Substitutions in a nanobody against the transcriptional regulator Nlp

The target was the transcriptional regulator Nlp from Burkholderiales, possibly a single domain of it: MTMDTQKCMQPKDWHPADVKAALEKRGVSLRKLAKTHGYSHFQRVLTTHWWAAEQIVAAALGLRAEEIWPSRYEVSRERAKNRTSEVAPV

The starting nanobody, numbered sequentially rather than by an antibody scheme, was: DVQLVESGGGLVQAGGSLRLSCAASGFTISSYLMYWGRQAPGKGREWVSFISRGNGFTAYASSVKGRFTISRDNAKNTLYLQMNNLKPEDTALYYCAKESVDDDGRPSYSWGQGTQVTVSS

This is the structural model for those sequences.
């Protein structure tokens, strides 16, 4: 079940502890996801906009990344997606 | 040396389809996270899709989900982006990228020159 309209009415990012706990309840962890997908330093997703890692975490929780980190995706009018992880565009 | 060469772009009418290719050399694409990104004229750059290593996880930007499909052919060392139901807002320079990790553990990217996609209304 996605966090739908009720959560969108209060659009703030999940606390890092809440992300970790939600993953743990589903039998995974940031460390396990990092190992599965070949990342190091994957925990940076908790503090830094990192589009690919956000998609991986969101899928593990059955949510959209915008539901977990709405502030990272609130720039749709400006088309500034992935700006905080801007290594590739530059 | 790492090299990525995109092709398959062109002019297409709205509702049409294109398949982009990214031929990779100097590395094995199945060992890395691979991306498609795009930059529209006068706009910021955005990620479009990625595929994790192996036959792994794929993801898409919300603006293209359900219309675009990323895939790869490991025997040809080539990444693909199938683009269906194209819209004028999909007009952009499309480029593929290979993700690596720098000495500080941060993502870094190698990417090609891109291929232009222009969707007329």
């Amino acid at each position: 079940m996605t966090m739908d309209t009720q959560k969108c009415m209060q659009p703030k990012d999940w606390h890092p502890a809440d992300v970790k706990a939600a993953l743990e309840k589903r039998g995974v962890s940031l460390r396990k996801l990092a190992k599965t997908h070949g990342y190091s330093h994957f925990q940076r997703v908790l503090t830094t906009h990192w589009w690919a890692a956000e998609q991986i975490v969101a899928a593990a929780l059955g949510l959209r990344a915008e539901e977990i980190w709405p502030s990272r995706y609130e720039v749709s009018r400006e088309r500034a997606k992935n700006r905080t992880s801007e290594v590739a565009p530059v | 040396d790492v090299q990525l060469v995109e092709s398959g772009g062109g002019l297409v009418q709205a509702g049409g389809s294109l398949r982009l290719s990214c031929a990779a050399s100097g590395f094995t694409i199945s060992s890395y996270l691979m991306y498609w990104g795009r930059q529209a004229p006068g706009k910021g750059r955005e990620w479009v899709s990625f595929i994790s290593r192996g036959n792994g996880f794929t993801a898409y930007a919300s603006s293209v989900k359900g219309r675009f499909t990323i895939s790869r052919d490991n025997a040809k060392n080539t990444l693909y982006l199938q683009m269906n139901n194209l819209k004028p807002e999909d007009t952009a320079l499309y480029y593929c990228a290979k993700e690596s990790v720098d000495d500080d553990g941060r993502p870094s990217y190698s990417w090609g020159q891109g291929t232009q996609v222009t969707v007329s209304s």

All structures and binding changes here were predicted by computer, not measured in the lab.

Round 1 changed the binder's leucine 33 to aspartate in CDR1 and arginine 106 to tyrosine in CDR3. Predicted affinity was far higher than at the start. Leu33 had rested against target Tyr39, and Asp33 kept that contact while adding a hydrogen bond. Arg106 had sat near target Arg44, probably repelling it, whereas Tyr106 hydrogen-bonded to it and packed against the target's Arg44, Thr48 and Arg83. The binder also shifted, its framework Arg45 and Trp47 gaining hydrogen bonds to the backbone of the target's tail. Neither substitution could be credited alone, and both were carried forward.

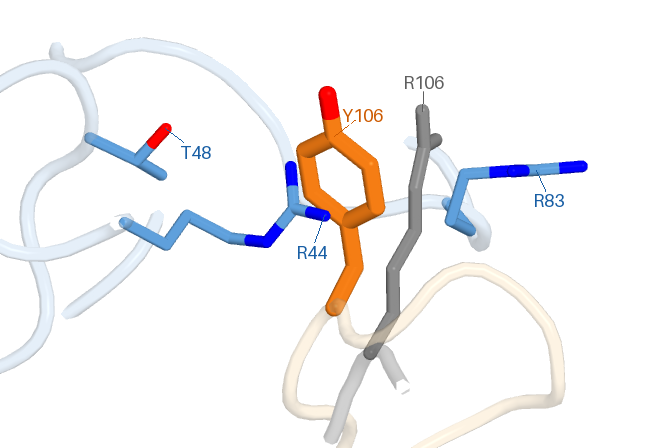
Arginine 106 to tyrosine, with the old side chain gray, the new one orange, and target Arg44, Thr48 and Arg83 blue. These views use one predicted model apiece and draw its polar contacts as dashes; the text counts only contacts that most of the models share.

Round 2 introduced serine 100 to aspartate and aspartate 104 to glutamate, both in CDR3, and the result was a steep decline in predicted binding. Position 100 had no stable target contact before or after. Glu104 lost Asp104's backbone hydrogen bond to target Arg44 and its salt bridge with target Arg83, perhaps because the loop rearranged. The pair was dropped.

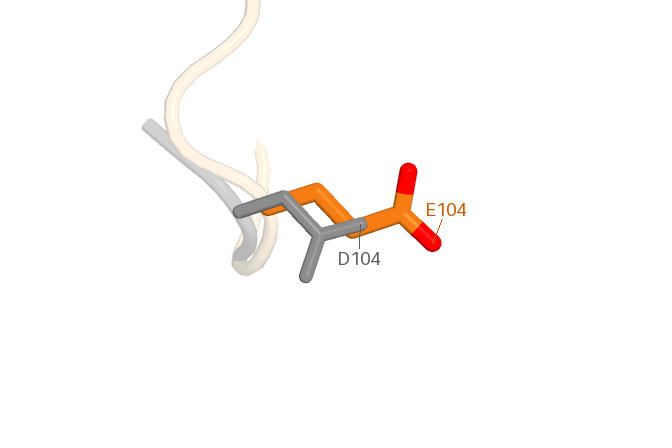
Aspartate 104 to glutamate, with the old binder overlaid on the new pose and no target residue near enough to draw.

In round 3, the variant with serine 52 to leucine in CDR2 was predicted to perform far worse than the best design so far. Ser52 had only grazed target Tyr39. Leucine may have been too bulky there, but the variant could not be placed reliably on the target, leaving that a guess. Serine stayed.

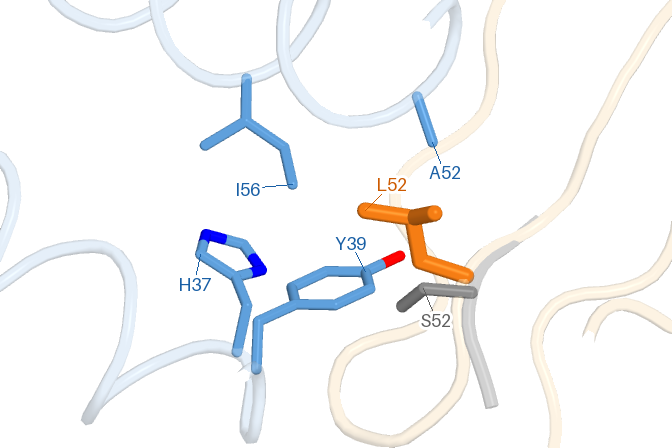
Serine 52 to leucine, with target His37, Tyr39, Ala52 and Ile56.

Round 4 tried asparagine 55 to serine in CDR2; modelled binding deteriorated sharply. Asn55 had lightly touched target Thr36 and His37, while Ser55 packed against that histidine and hydrogen-bonded to it. Elsewhere, however, binder Arg45 lost its hydrogen bonds to target Val87 and Val90, and binder Asp104 lost its bond to target Arg44. Those losses may have outweighed the local gain, and asparagine was retained.

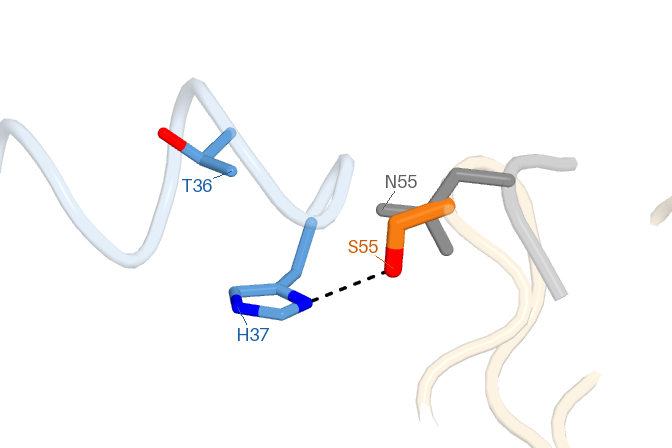
Asparagine 55 to serine, with target Thr36 and His37.

When round 5 introduced tyrosine 35 to asparagine in CDR1 and arginine 53 to phenylalanine in CDR2, predicted binding weakened. Tyr35 had lain against target Trp51 and Ala52, but the smaller Asn35 reached only the tryptophan. Phe53 contacted target Gly38 and Tyr39, yet its ring could not replace arginine's hydrogen bond to the Gly38 backbone. The binder moved, and its Arg45 lost hold of the target's tail. Neither substitution was kept.

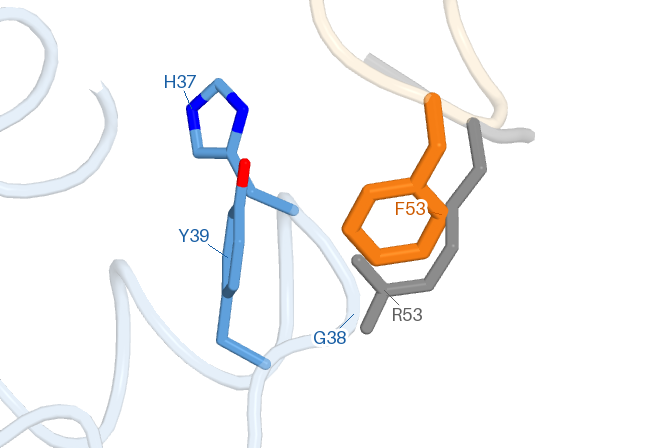
Arginine 53 to phenylalanine, with target His37, Gly38 and Tyr39.

Round 6 tested aspartate 104 to glutamate alone. Its computed affinity seemed about the same as that of the best design so far. The longer acid preserved both the backbone hydrogen bond to target Arg44 and the salt bridge with target Arg83, and added packing against the latter. This suggested that the decline in round 2 came from binder Asp100, alone or in combination. Asp104 stayed.

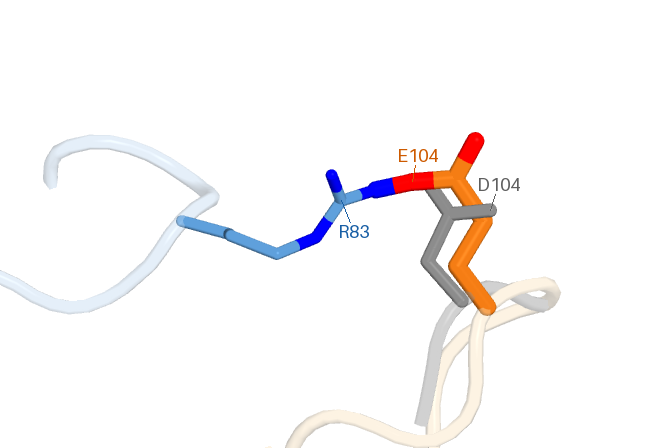
Aspartate 104 to glutamate, with target Arg83.

Round 7 brought in tyrosine 35 to isoleucine and serine 52 to threonine, and what followed was a large drop in predicted binding. Ile35 kept contact with target Trp51 but lost Ala52, while Thr52 only brushed target Tyr39 and Ile56. As in round 5, the binder shifted and its Arg45 let go of the target's tail. Both rounds removed the Tyr35 ring, hinting that it helped seat the binder, though neither isolated it. Both substitutions were discarded.

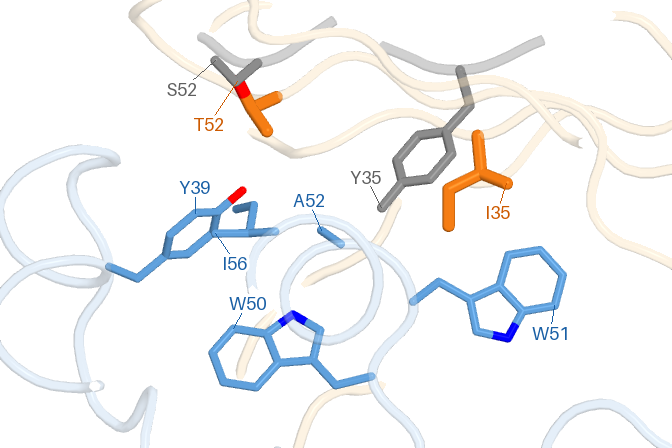
Tyrosine 35 to isoleucine and serine 52 to threonine, with target Tyr39, Trp50, Trp51, Ala52 and Ile56.

In round 8, the tyrosine 106 to aspartate variant performed far worse in the predictions than the best design so far. An acid might seem a natural partner for target Arg44, but Asp106 hardly reached it. Tyrosine's hydrogen bond was gone, as was its packing against target Arg44, Thr48 and Arg83. Reach and ring surface apparently mattered more than opposite charge, and tyrosine remained.

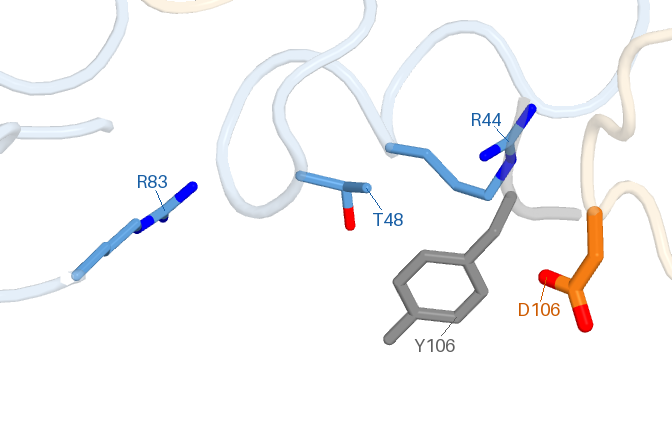
Tyrosine 106 to aspartate, with target Arg44, Thr48 and Arg83.

Round 9 took tyrosine 106 to glutamine; expected binding fell steeply. No dependable pose emerged, so the new contacts could not be read. Glutamine can form hydrogen bonds but has no aromatic face to lay against the target's arginines, which fitted the reading of round 8. It was not adopted.

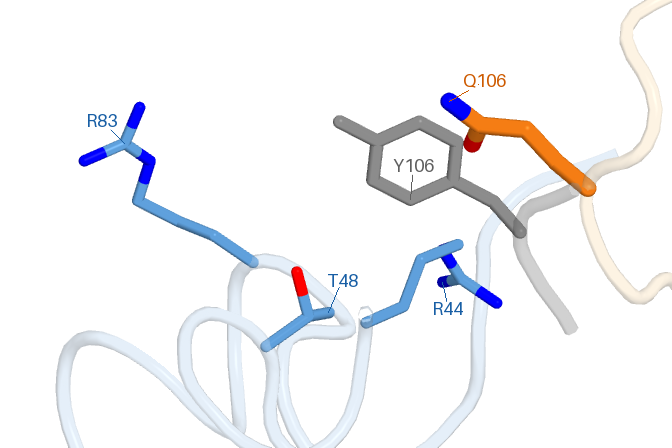
Tyrosine 106 to glutamine, with target Arg44, Thr48 and Arg83.

When round 10 changed phenylalanine 57 to tyrosine in CDR2, predicted binding improved. Both rings packed against His37 and Ile56 on the target's helices, so the contacts did not explain the gain. The hydroxyl may have suited a partly exposed site. Tyr57 became part of the best design so far.

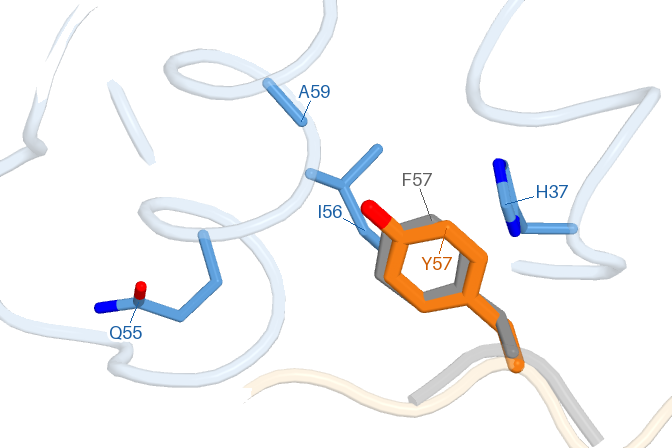
Phenylalanine 57 to tyrosine, with target His37, Gln55, Ile56 and Ala59.

Round 11 combined phenylalanine 50 to leucine with tyrosine 57 to histidine, both in CDR2. Predicted affinity was far lower than that of the best design so far. Phe50 had covered the target's hydrophobic patch of Trp51, Ala52 and Ile56, with binder Tyr57 alongside on target His37 and Ile56. Shrinking both side chains plausibly undermined this packing, but the variant had no trustworthy pose and the blame could not be divided. Neither was kept.

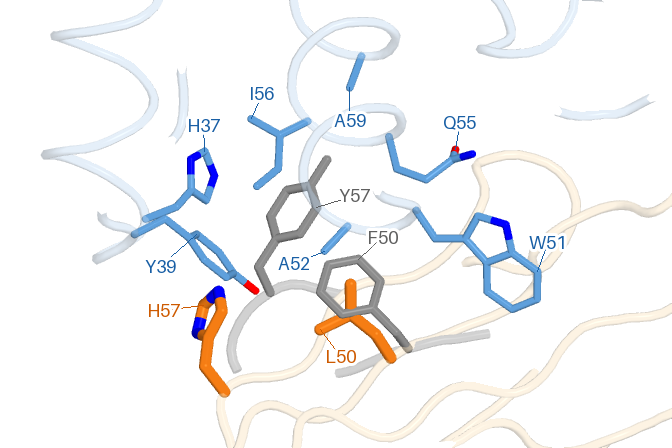
Phenylalanine 50 to leucine and tyrosine 57 to histidine, with target residues including His37, Trp51, Ala52 and Ile56.

Round 12 introduced asparagine 55 to serine, now alongside binder Tyr57, and produced a large decline in modelled binding. Asn55 had skimmed target Thr36 and His37, whereas Ser55 made no lasting contact. Losing so light a touch hardly explained the size of the drop, but serine had now fared badly in two backgrounds, and asparagine stayed.

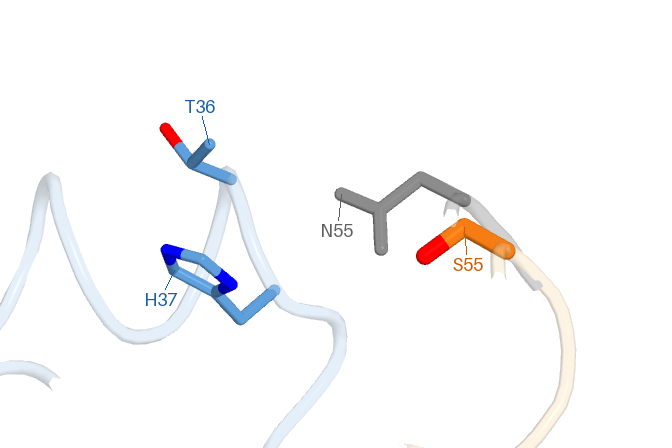
Asparagine 55 to serine, with target Thr36 and His37.

In round 13, the variant with glycine 54 to tyrosine in CDR2 was predicted to perform better than the best design so far. Glycine had made no stable contact, while the new ring lay against target His37 and Gly38. Next door, binder Asn55 gained hydrogen bonds to target His37 and the Thr36 backbone. These gains apparently outweighed the loss of binder Arg53's packing with target Tyr39, binder Glu99's hydrogen bond to target Trp50, and binder Tyr106's packing with target Thr48. Tyr54 was carried forward.

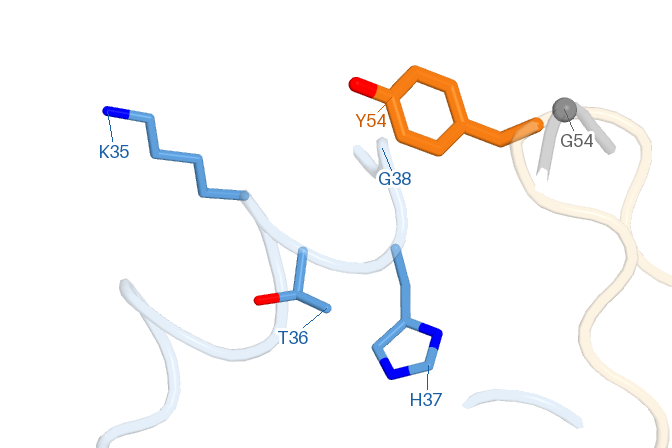
Glycine 54 to tyrosine, with target Lys35, Thr36, His37 and Gly38.

Round 14 returned tyrosine 57 to phenylalanine; computed binding was essentially unchanged. Either ring again sat against target His37 and Ile56. The hydroxyl's advantage in round 10 thus seemed to depend on its surroundings, fading once binder Tyr54 was present. Tyr57 stayed in place.

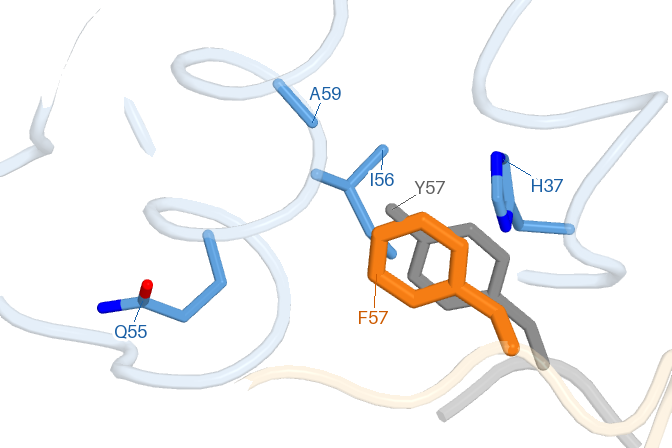
Tyrosine 57 to phenylalanine, with target His37, Gln55, Ile56 and Ala59.

When round 15 paired serine 52 to valine with tyrosine 57 to phenylalanine, predicted binding was greatly weakened. Phe57 kept the same contacts and had just been neutral alone, which pointed to valine. Ser52 had scarcely met target His37, whereas Val52 pressed against target His37 and Tyr39. Packing increased elsewhere too, but binder Asn55 lost its hydrogen bond to that histidine. Extra bulk may have disturbed the loop's fit, consistent with the leucine and threonine variants. The pair was dropped.

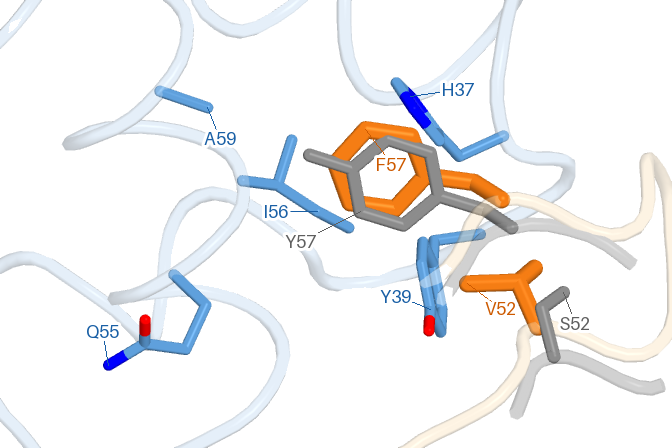
Serine 52 to valine and tyrosine 57 to phenylalanine, with target His37, Tyr39, Gln55, Ile56 and Ala59.

Round 16 changed tyrosine 35 to valine. Modelled affinity was far below that of the best design so far. By then Tyr35 made only glancing contact with target Trp50, Trp51 and Ala52, yet the valine variant had no reliable placement. The ring may have filled space or supported neighbouring binder side chains in a way valine could not. Tyrosine was retained.

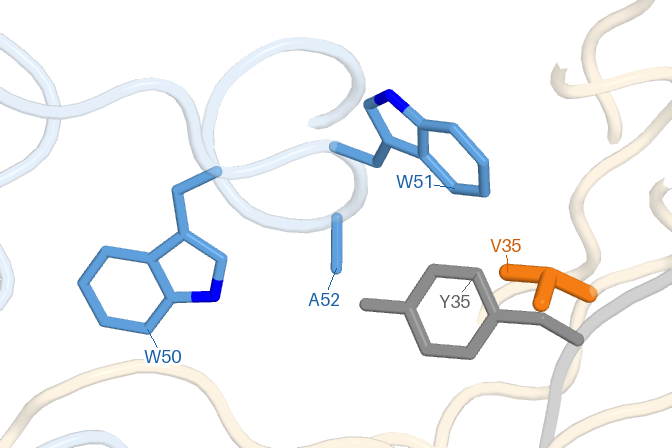
Tyrosine 35 to valine, with target Trp50, Trp51 and Ala52.

Round 17 put in arginine 53 to tyrosine and tyrosine 54 to isoleucine, and gave a sharp decline in predicted binding. Arg53's faint contact with target Gly38 disappeared, and Ile54 touched that glycine but no longer target His37, for which a flat ring was probably the better partner. Binder Asp33 also lost its packing with target Tyr39, and binder Arg45 its hydrogen bond to target Val87. The two effects could not be separated, and neither substitution was kept.

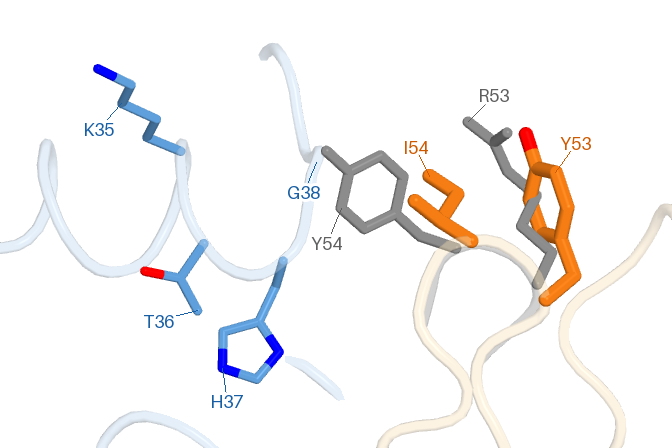
Arginine 53 to tyrosine and tyrosine 54 to isoleucine, with target Lys35, Thr36, His37 and Gly38.

In round 18, aspartate 104 to glutamate was tried in the newer background and was predicted to perform on par with the best design so far. Asp104 now only grazed target His41, while Glu104 formed a salt bridge with target Arg83. Exposed salt bridges often contribute little because water competes for both charges, which may have applied here. Aspartate stayed.

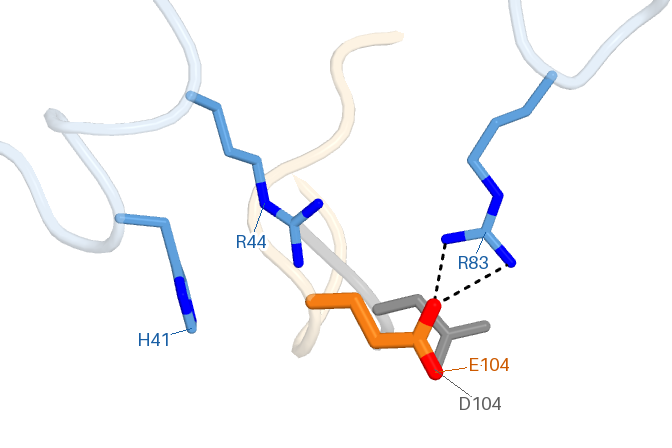
Aspartate 104 to glutamate, with target His41, Arg44 and Arg83.

Round 19 tried tyrosine 35 to glutamine; predicted binding deteriorated severely. Tyr35 had sat lightly against target Trp50, Trp51 and Ala52, and the variant's pose was too uncertain to interpret. A flexible polar side chain did no better than valine, again suggesting a need for the ring. The substitution was discarded.

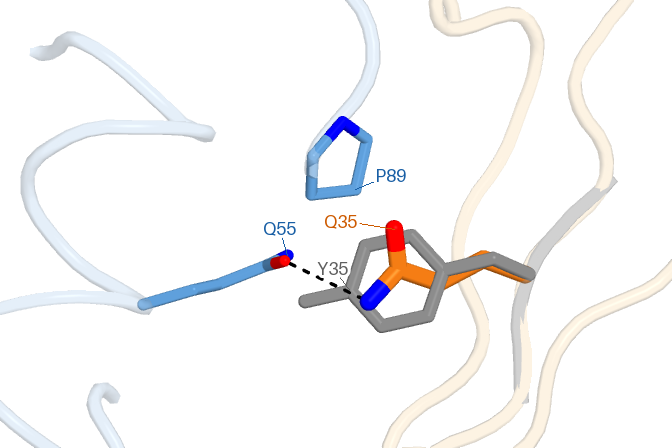
Tyrosine 35 to glutamine, with the old binder overlaid on the new pose and target Gln55 and Pro89 drawn.

The best design overall came from round 13 and carried leucine 33 to aspartate, glycine 54 to tyrosine, phenylalanine 57 to tyrosine and arginine 106 to tyrosine. It was predicted to bind far better than the start, with a confidently modelled interface. Its sequence was: DVQLVESGGGLVQAGGSLRLSCAASGFTISSYDMYWGRQAPGKGREWVSFISRYNGYTAYASSVKGRFTISRDNAKNTLYLQMNNLKPEDTALYYCAKESVDDDGYPSYSWGQGTQVTVSS

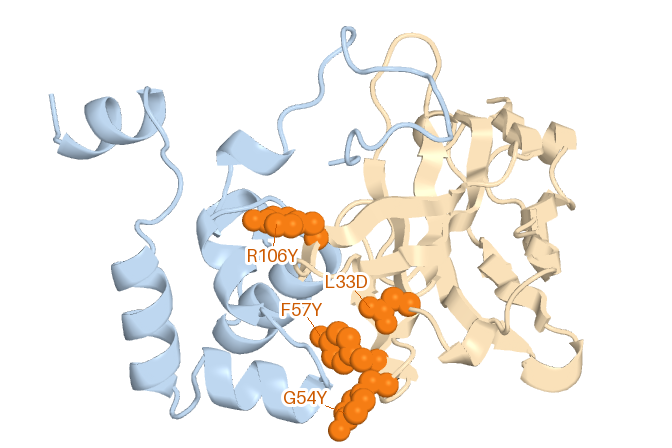
The whole final complex, with the target pale blue, the binder pale orange and the side chains that differ from the start as orange spheres.

Taken together, the predictions favored an aromatic CDR2: Phe50 on target Trp51 and Ala52, Tyr54 on target His37 and Gly38, and tyrosine or phenylalanine at 57 on target His37 and Ile56. Hydrogen bonds accompanied these rings, from binder Asn55 to target Thr36 and His37, and from binder Asp33, never tested alone, to target Tyr39. Beside target Arg44, they favored tyrosine at binder position 106, with a backbone hydrogen bond from binder Gly105. The framework's Arg45, Trp47 and Trp111 were never varied but held the target's tail around Pro89, and several poorer variants lost part of that grip.

The predictions argued against enlarging binder Ser52, shortening Asn55 to serine, or giving up the rings of Tyr35 and Tyr106, and less directly against aspartate at 100 or arginine at 106. Binder position 104 accepted either acid. Added contacts alone did not ensure better predicted binding, and the favored designs kept Tyr35 and Ser52 even where those residues hardly touched the target.